# Substitutions in a minibinder against a Nif11 domain-containing protein

The target, a Nif11 domain-containing protein from Methylococcaceae, possibly a single domain of it: MISSFREALEQARAALPDSSFAKQEGIDPELIHRINAALGSTDTNDAQLKQLLIESRIALPTAWQNHGGCSEELLDTIDRAILK

The starting design, a 71-residue minibinder with three helices: MSRLARLFLRQLRSRIQTAREIRRAKVGARIVVRDARDQGMSDREARDLLREFDREIERQAEAEARRAARR

Backbone model:
């Protein structure tokens, strides 16, 4: 359980832009800050990780249109983690 | 309507969607609706929300089909 959400969120973060570029990509910079904080803390619980993963899932297709940082394999991984 | 549901619907409406994005949007809609139910949305509200997402996805699919026919 824990490894599923955190691992998927780490992969999602790698495909999202840094906060300084997020607005240019149509992505809320605050989402990026929240993901960074959650991944940098051992105290973040599964509910918080799942929420951020869902927000990332919604944001990631925007990256497809701009840079191709998102892939279908990444979205499959995220979707499996959320829907299990 | 939940915050994620509003964000998802706005993104569907605000951008020209590619065929990949349209294909994936049905899965995204299910994720958003499941999250809303987990946050306390009633079954009726969840069904209405999913119906709204499906209507917008269908509009996007029809628009993409028209673009594809012109290529």
């Amino acid at each position: 359980m824990i490894s599923s959400f955190r691992e998927a969120l780490e992969q999602a973060r790698a495909a999202l832009p840094d906060s300084s570029f997020a607005k240019q990509e149509g992505i809320d910079p605050e989402l990026i800050h929240r993901i960074n904080a959650a991944l940098g803390s051992t105290d973040t619980n599964d509910a918080q990780l799942k929420q951020l993963l869902i927000e990332s899932r919604i944001a990631l297709p925007t990256a497809w249109q701009n840079h191709g940082g998102c892939s279908e394999e990444l979205l499959d991984t995220i979707d499996r983690a959320i829907l299990k | 309507m939940s915050r994620l549901a509003r964000l998802f619907l706005r993104q569907l409406r605000s951008r020209i969607q590619t065929a990949r994005e349209i294909r994936r949007a049905k899965v995204g809609a299910r994720i958003v609706v499941r999250d809303a139910r987990d946050q306390g949305m009633s079954d009726r509200e969840a069904r209405d929300l999913l119906r709204e997402f499906d209507r917008e996805i269908e509009r996007q699919a029809e628009a993409e089909a028209r673009r594809a026919a012109r290529r």

The site is mostly helical. The target offers hydrophobic side chains at I54, I58, L75, I82 and L83, polar ones at T62 and Q65, and an acidic stretch made of E72, D76 and D79. The binder meets them with its first two helices and the loop between.

Each step is compared with the template, meaning the best design so far. However believable they seem, the structures and binding effects here are all computed, and none is measured.

## R15Y and R24H

What happens when two binder arginines, in the loop and helix 2, become aromatic residues? With R15Y and R24H, the design is predicted to bind far more weakly.

In the template, R15 hydrogen-bonds to target Q65, while R24 lies against target L75 and forms salt bridges with E72 and D76. The variant has no reliable pose. A short, mostly neutral histidine probably suits that acidic stretch poorly, though either substitution could be responsible.

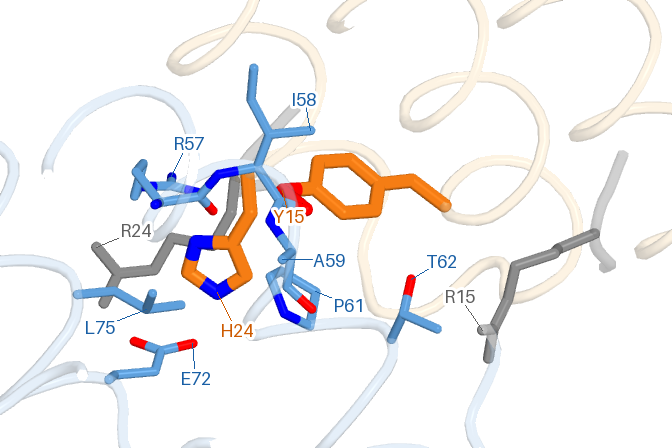
R15Y and R24H, with old side chains in gray, new ones in orange, and target residues including T62, E72 and L75 in blue. Dashes in these pictures mark polar contacts in a single prediction; a bond that most other predictions lack is treated as absent in the text.

## Q11R and R15N

Can the binder move an arginine from its loop into helix 1? The predicted effect of Q11R with R15N is negative.

Q11 only grazes target I58 and T62, whereas R15 rests on target Q65 and hydrogen-bonds to it. The variant cannot be placed with confidence, so extra bulk at position 11 and lost reach at 15 both remain possible causes.

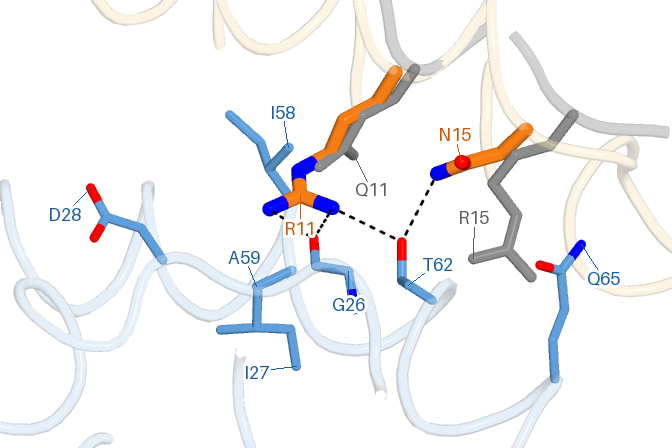
Q11R and R15N near target I58, T62 and Q65.

## I31M

Will one hydrophobic side chain do for another in binder helix 2? With I31M, the modelled interaction gets much weaker.

I31 sits among target I54, D79, I82 and L83, and no dependable arrangement emerges for methionine. Although similar in size, methionine is unbranched and more flexible, which suggests that this patch selects for shape as well as hydrophobicity.

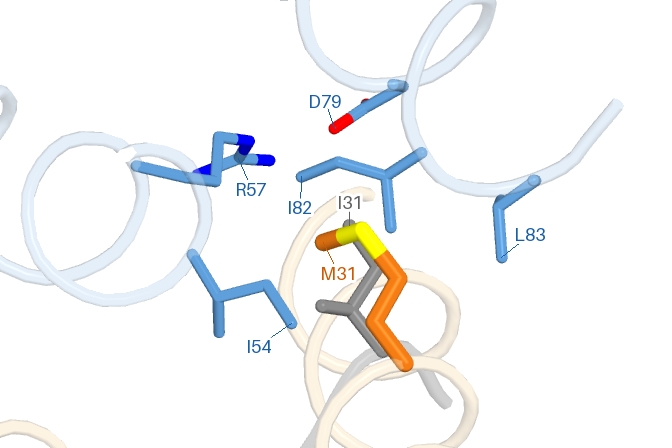
I31M among target I54, D79, I82 and L83.

## Q11N

What does shortening an amide side chain in binder helix 1 do? Q11N is predicted to bind more tightly, and it becomes the template.

Where glutamine only brushed the target, asparagine packs against I58 and hydrogen-bonds to T62. The shorter side chain seems to fit the available space better. The gain comes even though binder R20 leaves target W64 and binder R24 loses its salt bridge to target D76.

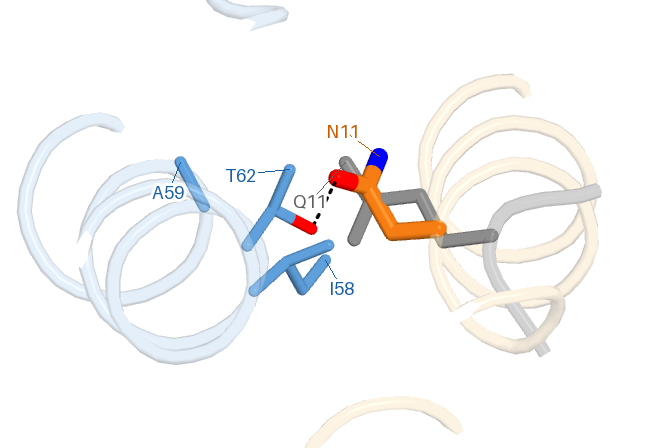
Q11N beside target I58, A59 and T62.

## F8W

How does a larger aromatic ring fare in binder helix 1? F8W is expected to be a much weaker binder.

F8 lies against target I58, a natural pairing of nonpolar surfaces. With tryptophan, the binding geometry is uncertain. One reading is that the space beside I58 matches a phenyl ring closely and cannot take an indole.

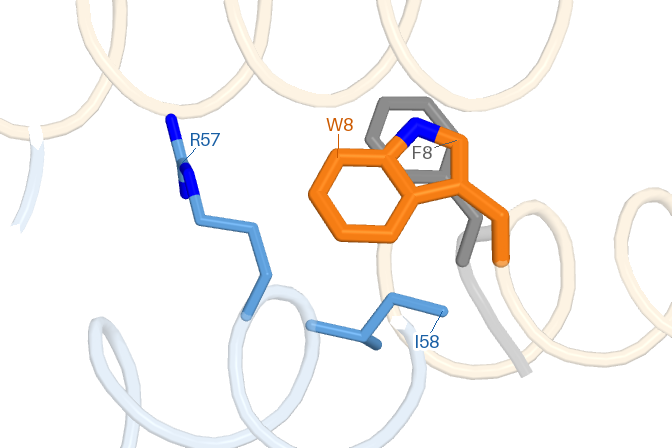
F8W beside target R57 and I58.

## S14R and D38E

Suppose the binder gains an arginine in helix 1 and a longer acid in helix 2: what follows? S14R with D38E is superior by the score, and both substitutions join Q11N in the template.

S14 skims target Q65, and R14 skims both T62 and Q65. E38 keeps the salt bridge that D38 made with target K50, while binder R24 regains its bridge to target D76. Longer reach may help at either position, but the credit cannot be divided.

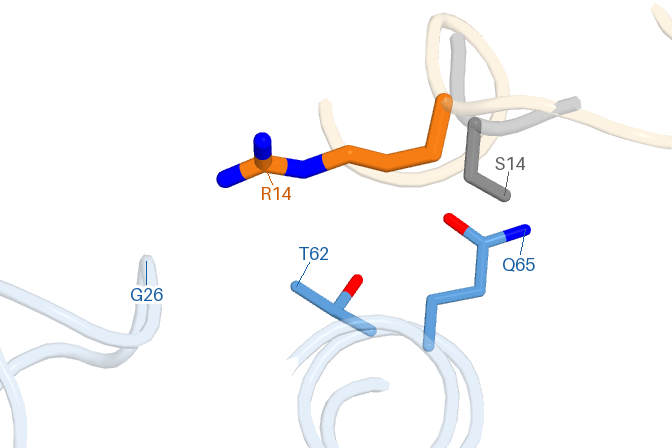
S14R near target G26, T62 and Q65.

## N11Q and E56A

What if glutamine returns to binder helix 1 while helix 3 gives up an acid? The predicted effect of N11Q with E56A is strongly negative.

Like N11, Q11 contacts target I58 and hydrogen-bonds to T62, and it adds a bond to the backbone of target G26. Binder position 56 has no lasting target contact in either form. Elsewhere, binder V27 and I31 lose their packing against target D79, so accommodating the longer amide may displace helix 2.

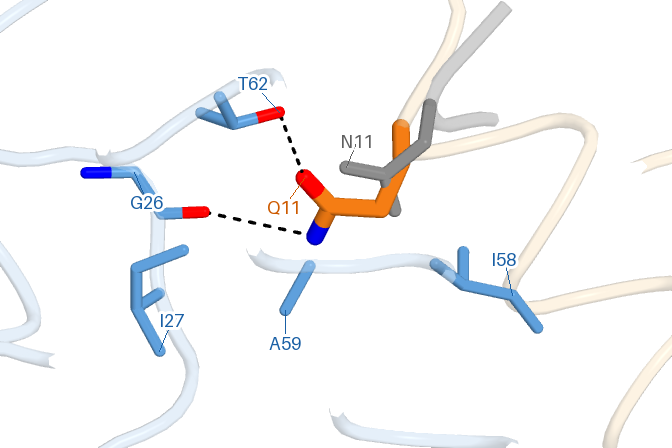
N11Q near target G26, I58 and T62.

## L7A

What comes of trimming a leucine in binder helix 1? L7A is predicted to bind much more weakly.

In the template, L7 covers target I58 alongside binder F8 and N11. The alanine variant finds no convincing placement. Its lone methyl group probably leaves part of that hydrophobic surface uncovered.

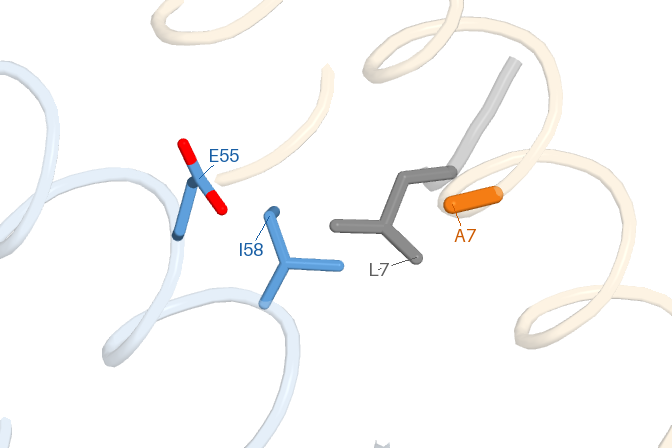
L7A beside target E55 and I58.

## R3K

Does it matter which basic residue sits near the start of binder helix 1? R3K leaves the modelled interaction about the same, and the template keeps arginine.

Both side chains put a positive charge close to the target's R34. Any repulsion presumably survives the substitution, which would fit the lack of change.

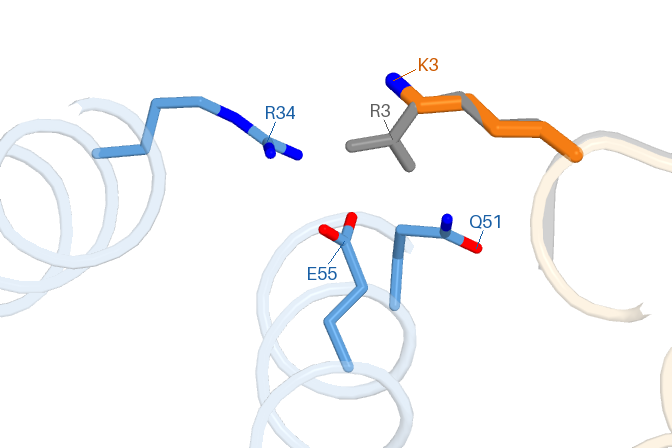
R3K near target R34, Q51 and E55.

## N11Q

And what does glutamine at binder position 11 do by itself? N11Q is far inferior by the score, so a large loss does not require E56A.

N11's packing against target I58 and its bond to T62 give way to a hydrogen bond with the I58 backbone. Binder R14 gains a bond to target Q65, but binder L4 and L7 lose contact with target I54 and I58, respectively. Again, the extra methylene appears to cost packing elsewhere.

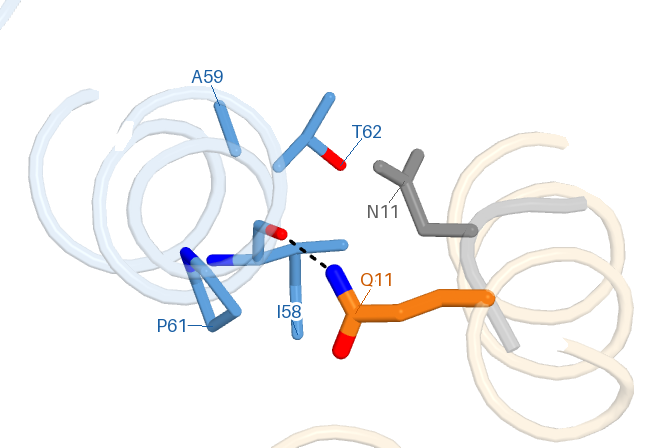
N11Q beside target I58, P61 and T62.

## R34V and A36I

How does binder helix 2 respond to two branched hydrophobic residues? The modelled interaction gets far weaker with R34V and A36I.

The binder's R34 leans on target L83 and hydrogen-bonds to its backbone, while A36 has no regular partner on the target. The variant's pose is unresolved. A valine side chain cannot donate that bond, and both new residues favor helices less than the old ones, so either effect may contribute.

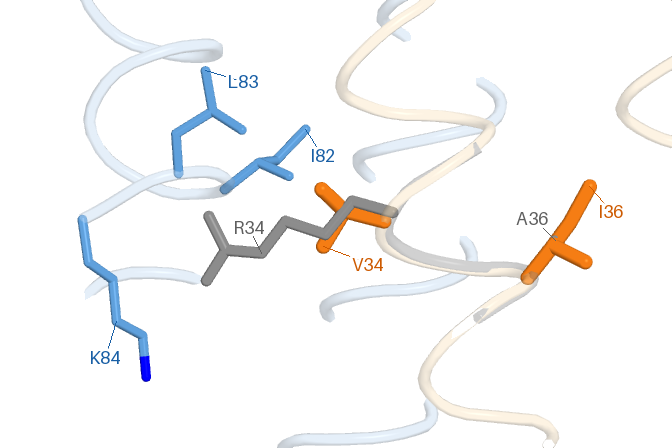
R34V and A36I with target I82, L83 and K84.

## F8I and I31K

What about an aliphatic residue at binder position 8, together with a charge at 31? The design carrying F8I and I31K is expected to be a far weaker binder.

F8 in helix 1 covers target I58, and I31 in helix 2 fills the patch around target I54, I82 and L83. No trustworthy pose shows what replaces these contacts. Even with target D79 nearby, burying lysine is probably costly, and losing the ring may add to the penalty.

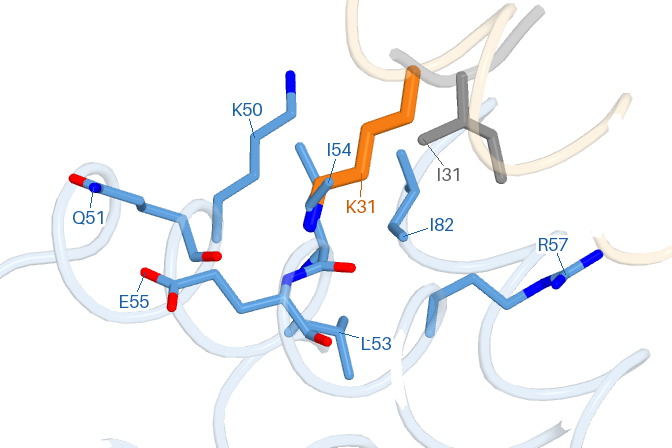
I31K, laid onto the template's pose, near target I54, R57 and I82.

## R3Y and R15T

Can hydroxyl-bearing residues replace arginines in the binder's first helix and loop? R3Y with R15T has a large negative predicted effect.

Y3 removes the like-charge pairing with target R34, and both packs against and hydrogen-bonds to target E55. T15 touches target P61 and T62, where R15 had bonded through its backbone to Q65. Binder L7 and R14 also gain contacts, yet L4, V27 and V32 lose theirs with target E55, D79 and I58, respectively. The local gains may come at the expense of the overall fit.

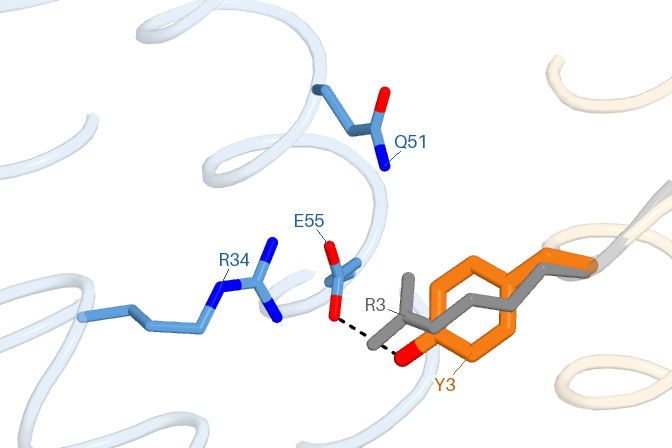
R3Y near target R34, Q51 and E55.

## E21P

What does proline do early in binder helix 2? E21P is predicted to bind far more weakly.

E21 has no persistent target contact in this template, and the variant cannot be positioned reliably, so contacts do not explain the result. Proline lacks a backbone amide hydrogen and may distort the helix that presents binder R20, R23 and R24.

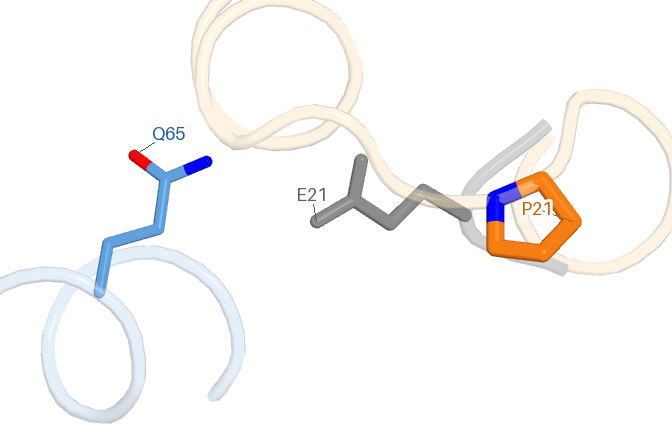
E21P, laid onto the template's pose, near target Q65.

## R71Q

Does the charge on the binder's C-terminal side chain count? The predicted effect of R71Q is roughly neutral, and the substitution is not carried forward.

Neither arginine nor glutamine engages the target consistently from this tail, which probably explains the indifference.

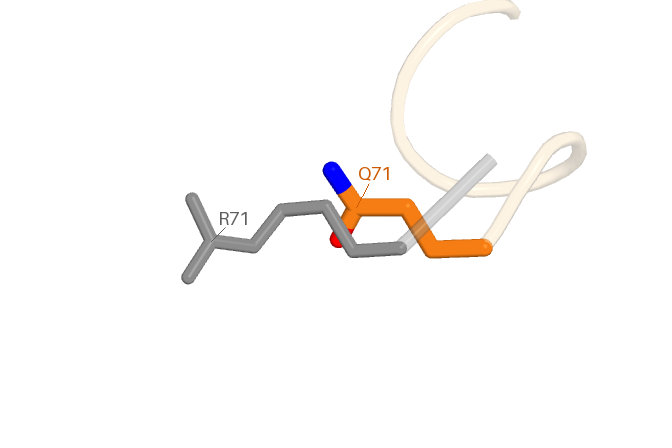
R71Q, with no target residue close enough to be drawn.

## L4V and F8M

How does a different pair of nonpolar residues serve in binder helix 1? By the score, L4V with F8M is greatly inferior.

L4 spans target I54, E55 and I58, and F8 also meets I58. The variant settles into no clear binding mode. Valine is shorter than leucine and methionine lacks a flat ring, so a poorer match of shapes is plausible at either position.

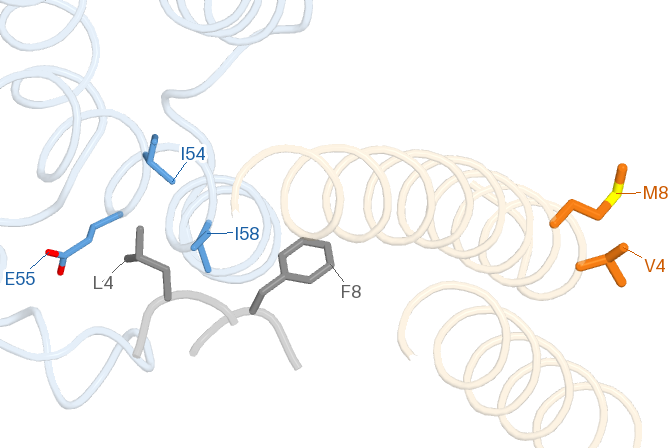
L4V and F8M, laid onto the template's pose, beside target I54, E55 and I58.

## I16P and G28A

What happens with proline in the binder's loop and alanine in helix 2? With I16P and G28A the modelled interaction gets stronger, and both enter the template.

I16 has no stable target contact at this stage, and P16 only grazes target Q65. Position 28 lightly touches target R57 before and after. The new hydrogen bonds appear elsewhere: binder N11 to the target's I58 backbone, R14 to its G26 backbone, and R15 to its Q65. Proline may stiffen the loop and alanine may steady the helix, but their contributions cannot be separated.

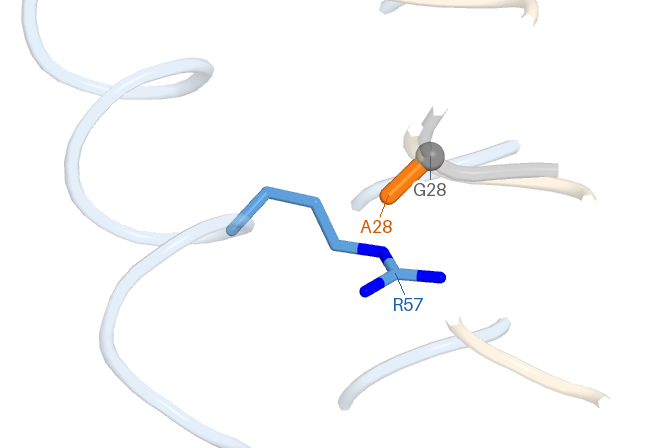
G28A beside target R57.

## R15W

How does a large aromatic residue fare in the binder's loop? R15W is expected to be a much weaker binder, so the template stands.

R15 packs against target T62 and Q65, hydrogen-bonding to Q65 and the T62 backbone. W15 instead lies on target I58 and P61 and bonds to the I58 backbone, which binder N11 no longer does. Binder P16 and R24 gain some packing, but E21 loses its hold on target Q65. The ring seems to disrupt a polar network that arginine supports.

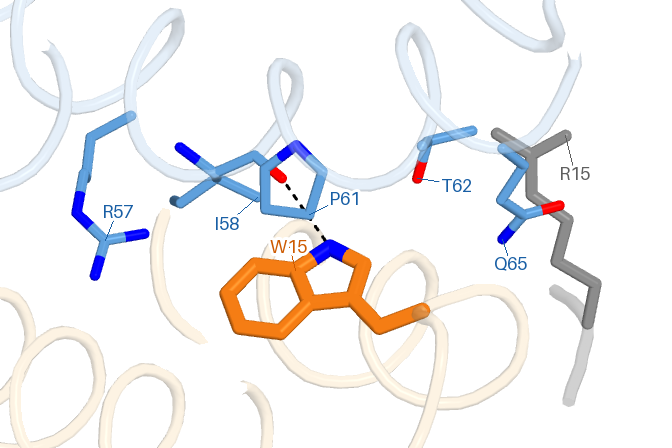
R15W, with the old binder laid onto the new pose, near target I58, P61, T62 and Q65.

## The resulting design and what the target wants

The best design overall carries Q11N, S14R, I16P, G28A and D38E, and is predicted to bind far more tightly than the start: MSRLARLFLRNLRRRPQTAREIRRAKVAARIVVRDAREQGMSDREARDLLREFDREIERQAEAEARRAARR

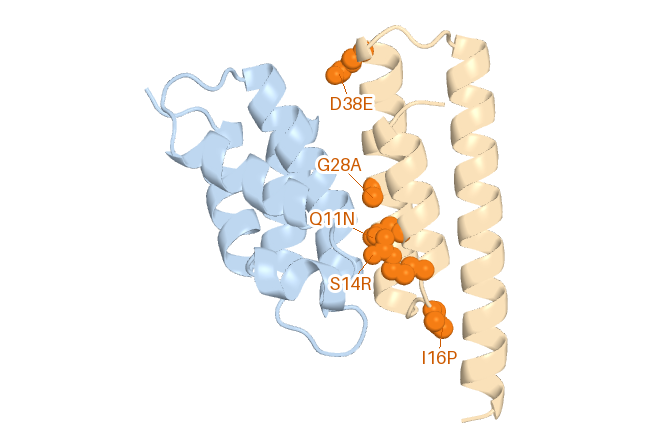
The whole final complex, with the target in pale blue, the binder in pale orange and the side chains that differ from the start as orange spheres.

The predictions favor a closely fitted hydrophobic center. Binder L4, L7, F8 and V32 cover the surface around target I54 and I58, while branched I31 sits among target I54, I82 and L83. Beside them, binder position 11 does best with the short amide of asparagine.

Around that center, the predictions favor long, charged side chains. Binder R20, R23 and R24 pair with target E72, and R24 also reaches D76 and D79. Binder R15 and E21 hydrogen-bond to target Q65, binder R34 bonds to the backbone of target I82 and L83, and binder E38 meets target K50. R14 with E38, and P16 with A28, are supported only as pairs.

The predictions argue against shrinking, enlarging or reshaping the central hydrophobic residues, and against proline at binder position 21 within helix 2. Every variant that replaces binder R15, R24 or R34 also fares worse, although only R15 is changed alone. They likewise disfavor new local contacts that come at the cost of packing elsewhere along the binder's first two helices.